# Side-chain chemistry of a minibinder against triosephosphate isomerase

A helical surface rich in alanine and glycine offers a binder little to grip: its side chains are small, and many of its hydrogen-bonding groups belong to the backbone. This site on triosephosphate isomerase from Betaproteobacteria posed that problem, with leucines and polar residues bordering the exposed helix. No assay was performed, and all structures and binding outcomes were computed by a model.

Target sequence: MRPKLVVGNWKMNGSRAGNATLVAGLLAGLDGANASCAVCVPAPYLPQCEQLLAGTPVAWGAQDVSQHASGAYTGEVSAAMLADFSCRYVIVGHSERRAYHGESSELVAHKAKAALEAGLTPIVCVGETLDQREAGQTASVVGSQLAAVLELLDDAQVEKIVVAYEPVWAIGTGRNATPEMAQEVHAQLRMQLKERSVQAGASVAILYGGSMKPDNAKELMAQPDIDGGLVGGAALKAADFLAILHAA

Starting binder sequence: GKSTFELFYEEFRKELEDEDLAKEFVEIVKEFLKENPGITSLKELLTKFLKDSQEKRKKYEDPDYLAILMKVAYIVFKDVFENGISIKEVLEDD

The two are predicted to dock like this:
Amino acid sequence: MRPKLVVGNWKMNGSRAGNATLVAGLLAGLDGANASCAVCVPAPYLPQCEQLLAGTPVAWGAQDVSQHASGAYTGEVSAAMLADFSCRYVIVGHSERRAYHGESSELVAHKAKAALEAGLTPIVCVGETLDQREAGQTASVVGSQLAAVLELLDDAQVEKIVVAYEPVWAIGTGRNATPEMAQEVHAQLRMQLKERSVQAGASVAILYGGSMKPDNAKELMAQPDIDGGLVGGAALKAADFLAILHAA
Amino acid sequence: GKSTFELFYEEFRKELEDEDLAKEFVEIVKEFLKENPGITSLKELLTKFLKDSQEKRKKYEDPDYLAILMKVAYIVFKDVFENGISIKEVLEDD
């Protein structure tokens, strides 16, 4: 049985004092949770996370990484720099980066490989837009997005990723993903991993990256192929994030 | 063995790199426990300790000190409660 993993994606939020208060709240309520957890934070707060979380069960990570090891890439952060702050995770290919920054599936694959070579666990995000879902293209879109990453990685590396499914069409459109709709896509991604590597199919966590909240977390994580969440807004409040973590 | 408050001192000193501040933080923990000797679980202890610590904010000019207090309390008291040690026993072992 795969362990549950709940990852908080802070996105572009935070302050020195607010982060400390949030972390204090997480530590106060963490005991008794069966799921593993992590927070993925803006790069300026990685040193703060290392100080405040090292030695606790809460891991931390970044929200992006450069495909390049070093050099004339002003503003980018390398995987080695993330490793300097003992990051465990890094989000790659988040829907906001694909949409706002034009990140291709090829770029996402190279970011994932750079993360793995530095000992980080990439959280590989995939997901279709509303237009793609209405056109009946969900399976081909998410499948090709994951395939780009799997094709670049060797068998050992494939086993070390995390996948997050982001039903982009459900966020900001007024439409809701049901647990059954999410499970259908998660099952396809599971099969794709299994076809690439039986061990990857068995062990790789596939997180739900849509709108996971206290009131739906238990039902979502009860689905056979939903191994946890990549949580946005609910990750910014200790009580909500803990409720999701304890629902696992 | 070391008493629970000796463990607190060692963890606070490591995190703060300041012996006087570490002693001060141990006294904060002692006073909290004396006011709350009936706590029976880690979650109850940490929840109440966080609330008490937030109300006494003037000792936390560094924004990270509150989180460091909670981190060390988590680390030390997880072991205490897992071994079935009561808060009254912790206070008596000082």

The 94-residue binder met the target through its third and fourth helices. A script chose the mutations, all in the binder, and applied each set to the running best.

## Design 1: L46M, P63E, D64K

Binder Leu46 lay against target Ala28, and Pro63 against target Arg16 and Ala17. Asp64 formed a salt bridge with target Arg16, hydrogen-bonded to Gln48 and touched Leu52. The variant was predicted to bind far more weakly than the starting design.

Met46 added target Leu27 and Glu63 kept only Ala17, while Lys64 made no more than glancing contacts. Replacing the salt bridge with a positive charge near Arg16 probably contributed.

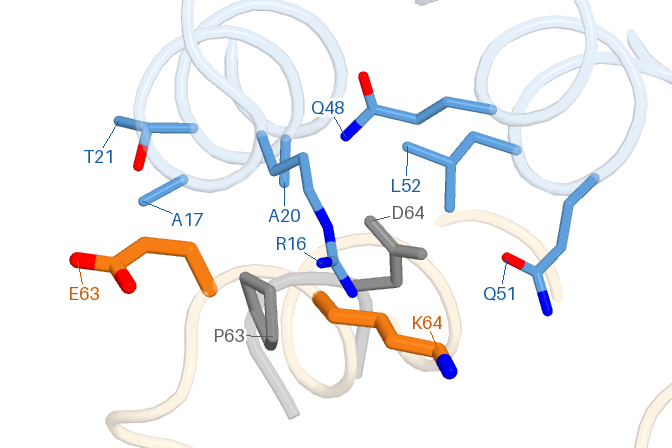
D64K and P63E near target Arg16, Ala17 and Gln48, with old side chains in gray, new ones in orange and target residues in blue. These views use one predicted model apiece and draw its polar contacts as dashes; only those that persist from model to model count as bonds in the text.

## Design 2: K43E, A67L, K71P

Binder Lys43 grazed the target, and Ala67 sat against target Ala20 and Leu52. Lys71 hydrogen-bonded to the backbone of target Gln51 and Ala54 and lay along Leu52 and Thr56. The mutations appeared highly detrimental to predicted binding.

The model could not place this binder reliably. Proline cannot make lysine's hydrogen bonds and may have distorted helix 4.

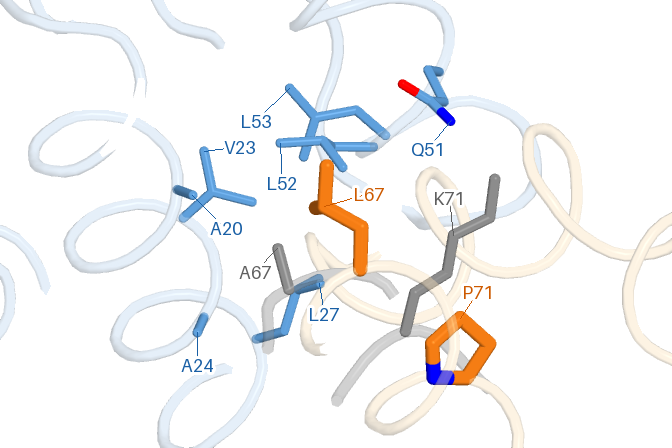
K71P and A67L, overlaid on the earlier design's pose, near target Ala20, Gln51 and Leu52.

## Design 3: L42W, L46I, D64V

Binder Leu42 touched target Asp31, Leu46 touched Ala28, and Asp64 engaged Arg16 and Gln48. With these mutations, modelled affinity fell sharply.

The binding geometry was again uncertain. Valine cannot reproduce aspartate's polar bonds, though the bulky tryptophan or branched isoleucine could also have been responsible.

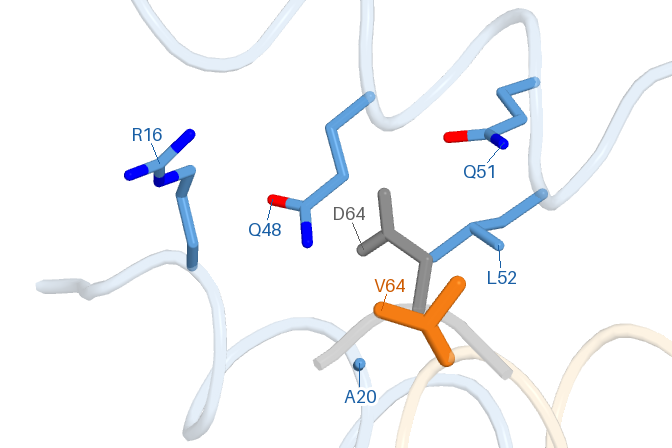
D64V near target Arg16, Gln48 and Leu52.

## Design 4: K43R, T47Q, D64N

Binder Lys43 and Thr47 only skimmed the surface around target Ala28, while Asp64 held its salt bridge. Against the running best, predicted binding was stronger.

Arg43 contacted target Gly29 and His246, and Gln47 reached Ala28. Asn64 gave up the salt bridge but hydrogen-bonded to target Gln48 and Gln51. An amide both donates and accepts hydrogen bonds, which may suit these glutamines, although no mutation was isolated. All three were carried forward.

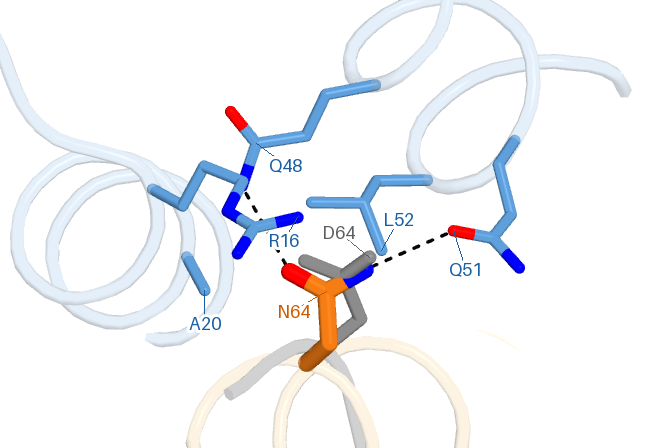
D64N near target Arg16, Gln48 and Gln51.

## Design 5: T4V, E11A, L50F

Binder Thr4 and Glu11, in helix 1, had no persistent target contact, whereas Leu50 rested on target Ala24 and Ala28. The computed verdict was strongly favorable.

Phe50 covered target Gly25 as well as both alanines, and binder Leu66 gained contacts with target Thr21 and Ala24. A flat ring plausibly fitted the space that glycine leaves open. Val4 and Ala11 remained off the interface but may have acted indirectly. This design became the running best.

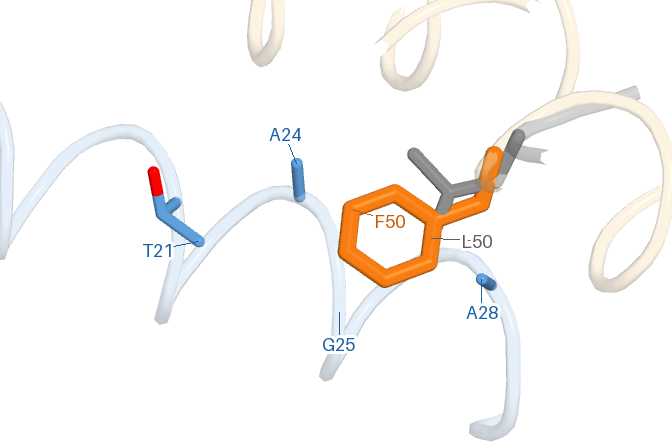
L50F near target Ala24, Gly25 and Ala28.

## Design 6: L46M, R57F, I75Q

Binder Leu46 touched target Ala28, Arg57 had no lasting contact, and Ile75 brushed target Gly55. The variant was expected to bind on par with the running best.

Met46 kept Ala28, Phe57 stayed off the interface, and Gln75 hydrogen-bonded to the Gly55 backbone, while binder Leu66 lost target Thr21. Methionine thus seemed tolerable, making it a less likely culprit in design 1. The mutations were not retained.

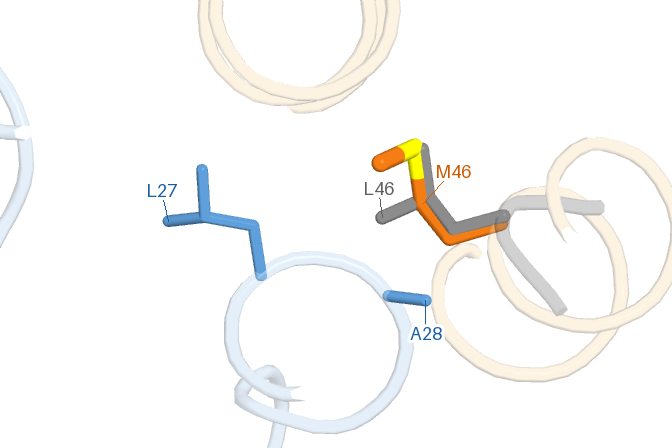
L46M near target Leu27 and Ala28.

## Design 7: E15Q, L46A, L66F

Binder Glu15 lightly touched target Gln51, Leu46 met Ala28, and Leu66 spanned Thr21 and Ala24. The set appeared detrimental to modelled binding.

Ala46 still reached Ala28, but Phe66 kept only Ala24. Target Asp31 lost a backbone hydrogen bond from binder Arg43 and a salt bridge with binder Lys78. The altered side-chain sizes may have shifted both helices.

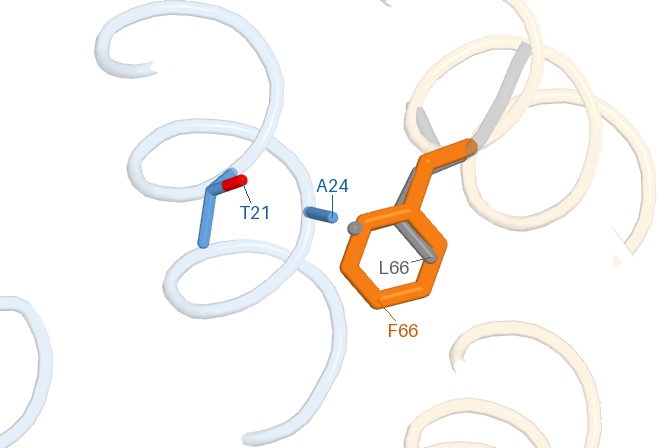
L66F near target Thr21 and Ala24.

## Design 8: L42N, M70Y, I75S

Binder Leu42 adjoined target Asp31, Met70 bridged Ala24 and Ala28, and Ile75 grazed Gly55. With these substitutions, predicted affinity dropped steeply.

Asn42 kept its contact, but Tyr70 lost Ala28 and Ser75 drew clear of the target. A rigid ring may have fitted the alanines less well than flexible methionine. A new salt bridge from binder Asp62 to target Arg16 did not compensate.

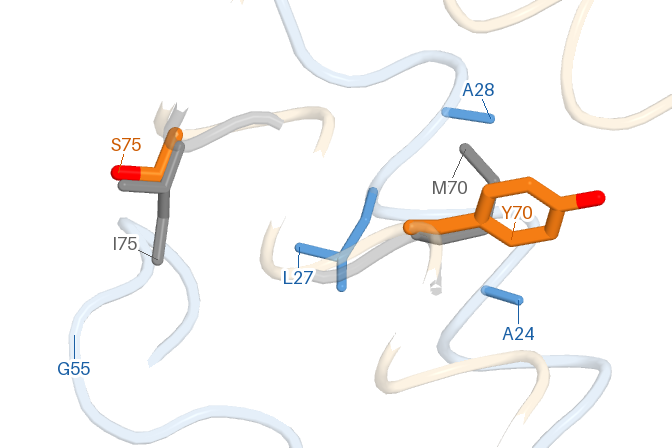
M70Y and I75S near target Ala24, Ala28 and Gly55.

## Design 9: F50Y, I68W, M70Q

Binder Phe50 and Met70 shared target Ala24 and Ala28, and Ile68 skirted Gln51 and Leu52. Relative to the running best, computed binding was much weaker.

Tyr50 added a hydrogen bond to the target Thr21 backbone, Gln70 kept both alanines, and Trp68 remained marginal. Binder Leu66, however, lost Thr21 and Ala24. Burying polar groups against this nonpolar patch may have been costly.

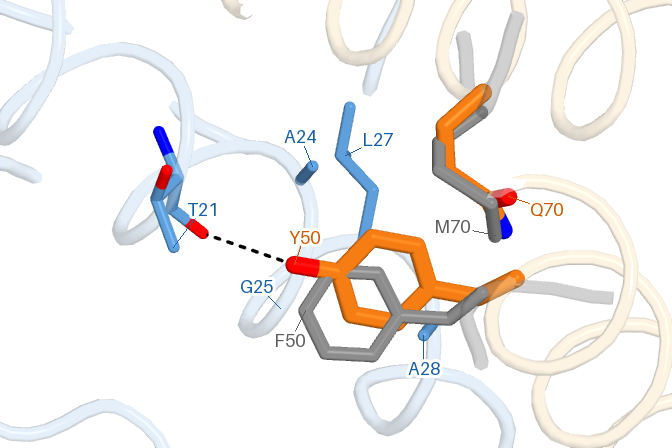
F50Y and M70Q near target Thr21, Ala24 and Ala28.

## Design 10: E15D, L42F, M70F

Binder Glu15 lay at the fringe by target Gln51, Leu42 by Asp31, and Met70 over Ala24 and Ala28. The predicted verdict was strongly unfavorable.

Asp15 and Phe42 kept their predecessors' contacts, and Phe70 added target Leu27. Yet binder Leu66 lost Thr21 and Ala24, and Lys71 lost its bond to target Ala54, suggesting that the ring at 70 displaced helix 4.

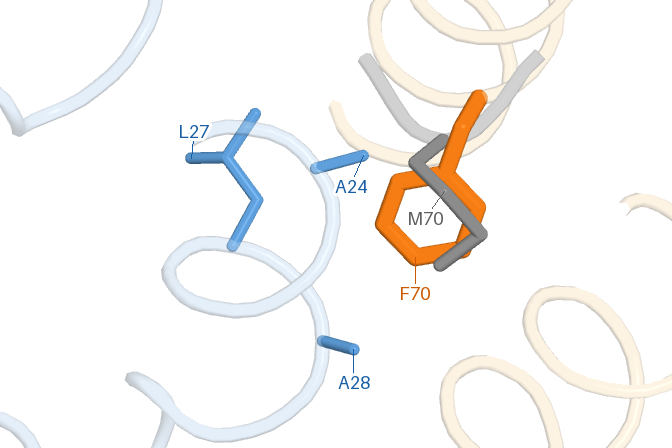
M70F near target Ala24, Leu27 and Ala28.

## Design 11: F50L, I68L, M70Y

Binder Phe50 covered target Ala24, Gly25 and Ala28, Met70 shared the alanines, and Ile68 lay loosely by Gln51 and Leu52. The variant was predicted to bind far more weakly than the running best.

Leu68 sat closer to both its neighbors, but Leu50 retained only Ala28 and Tyr70 only Ala24. Binder Leu66 also disengaged. Poorer coverage of the target helix was the likely cause.

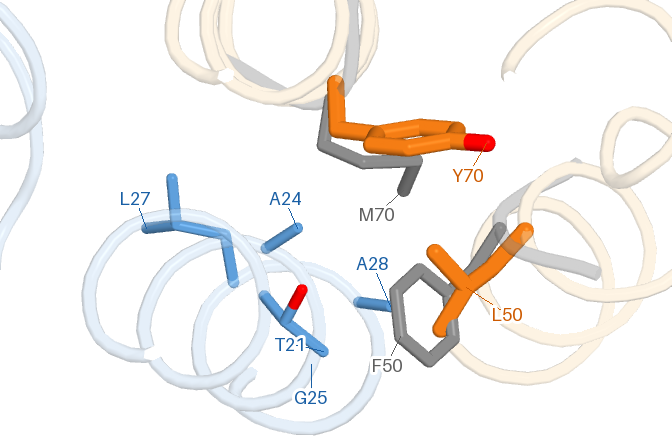
F50L and M70Y near target Ala24, Gly25 and Ala28.

## Design 12: R43Q, L46E, A67L

Binder Arg43 touched target Gly29 and bonded to the Asp31 backbone, Leu46 met Ala28, and Ala67 nestled against Ala20 and Leu52. The mutations appeared very damaging to modelled binding.

Gln43 lost the hydrogen bond, and Glu46 placed a charge against nonpolar Ala28. Leu67 added target Val23 and Ala24 but may have wedged the surfaces apart, since binder Asn64 lost its bond to target Gln51 and Lys78 its salt bridge.

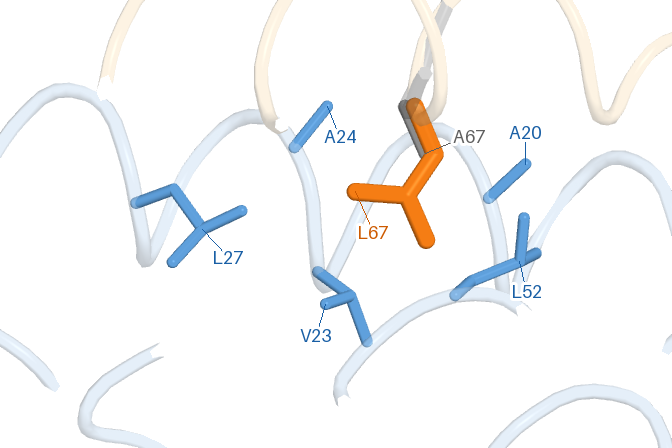
A67L near target Ala20, Val23, Ala24 and Leu52.

## Design 13: L42Y, P63F, K71S

Binder Leu42 touched target Asp31, Pro63 touched Arg16 and Ala17, and Lys71 bonded to the backbone of Gln51 and Ala54. With these changes, expected affinity fell markedly.

Both rings preserved the earlier contacts, whereas Ser71 made only faint ones. Serine was probably too short to reach the backbone carbonyls.

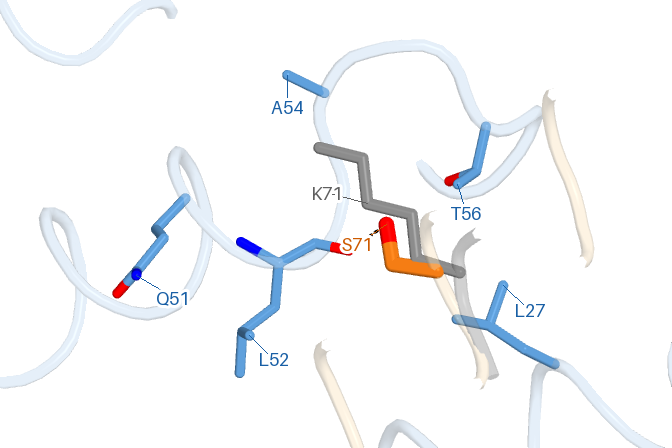
K71S near target Gln51, Leu52, Ala54 and Thr56.

## Design 14: R43H, L66S, I68Y

Binder Arg43 engaged target Gly29 and Asp31, Leu66 covered Thr21 and Ala24, and Ile68 brushed Gln51 and Leu52. Compared with the running best, predicted binding was weaker.

His43 kept Gly29 and hydrogen-bonded to Asp31, and Tyr68 settled against Gln51 and Leu52. Ser66 lost steady contact, and the salt bridge from binder Lys78 disappeared, losses that presumably outweighed the gains.

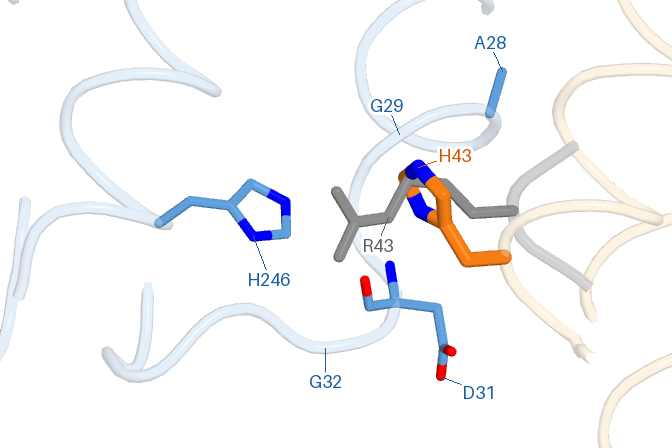
R43H near target Gly29 and Asp31.

## Design 15: R43K, L46F, K71V

Binder Arg43 and Lys71 bonded to the target backbone, at Asp31 and at Gln51 and Ala54 respectively, while Leu46 touched Ala28. The computed verdict was highly unfavorable.

Phe46 kept Ala28, but Lys43 lost sustained contact and Val71 made only nonpolar contacts, with target Leu27 and Leu52. These apparently could not replace the hydrogen bonds.

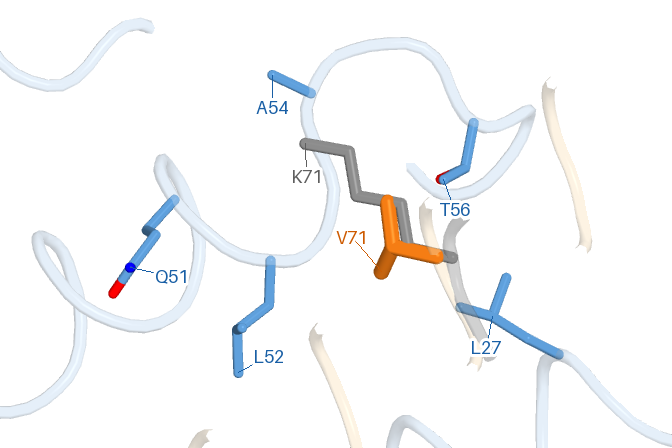
K71V near target Leu27, Gln51, Leu52 and Ala54.

## What the predictions favor at this site

Design 5 was the overall best, combining T4V, E11A, K43R, T47Q, L50F and D64N. Its interface was modelled with confidence, and it was predicted to bind far better than the starting design.

Final binder sequence: GKSVFELFYEAFRKELEDEDLAKEFVEIVKEFLKENPGITSLRELLQKFFKDSQEKRKKYEDPNYLAILMKVAYIVFKDVFENGISIKEVLEDD

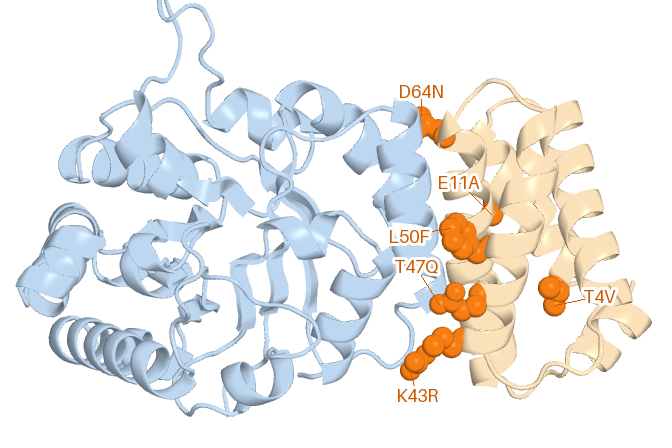
The final complex, with the target in pale blue, the binder in pale orange and side chains that differ from the start as orange spheres.

Because mutations came in sets, the preferences at individual positions remain inferences. The predictions favored nonpolar cover for target Ala24, Gly25 and Ala28, provided by binder Phe50, leucine or methionine at 46, Leu66 and flexible Met70, with small Ala67 against target Ala20 and Leu52. Around this core, they favored an amide at binder position 64 for target Gln48 and Gln51, the long reach of Lys71 to the backbone of target Gln51 and Ala54, and binder Arg43 and Lys78 beside target Asp31.

They disfavored designs with rings or glutamine at 70, leucine at 67, shorter residues at 71, lysine or valine at 64, or an acid at 46. Additional contacts did not improve predicted binding when the packed core or its flanking polar bonds were lost.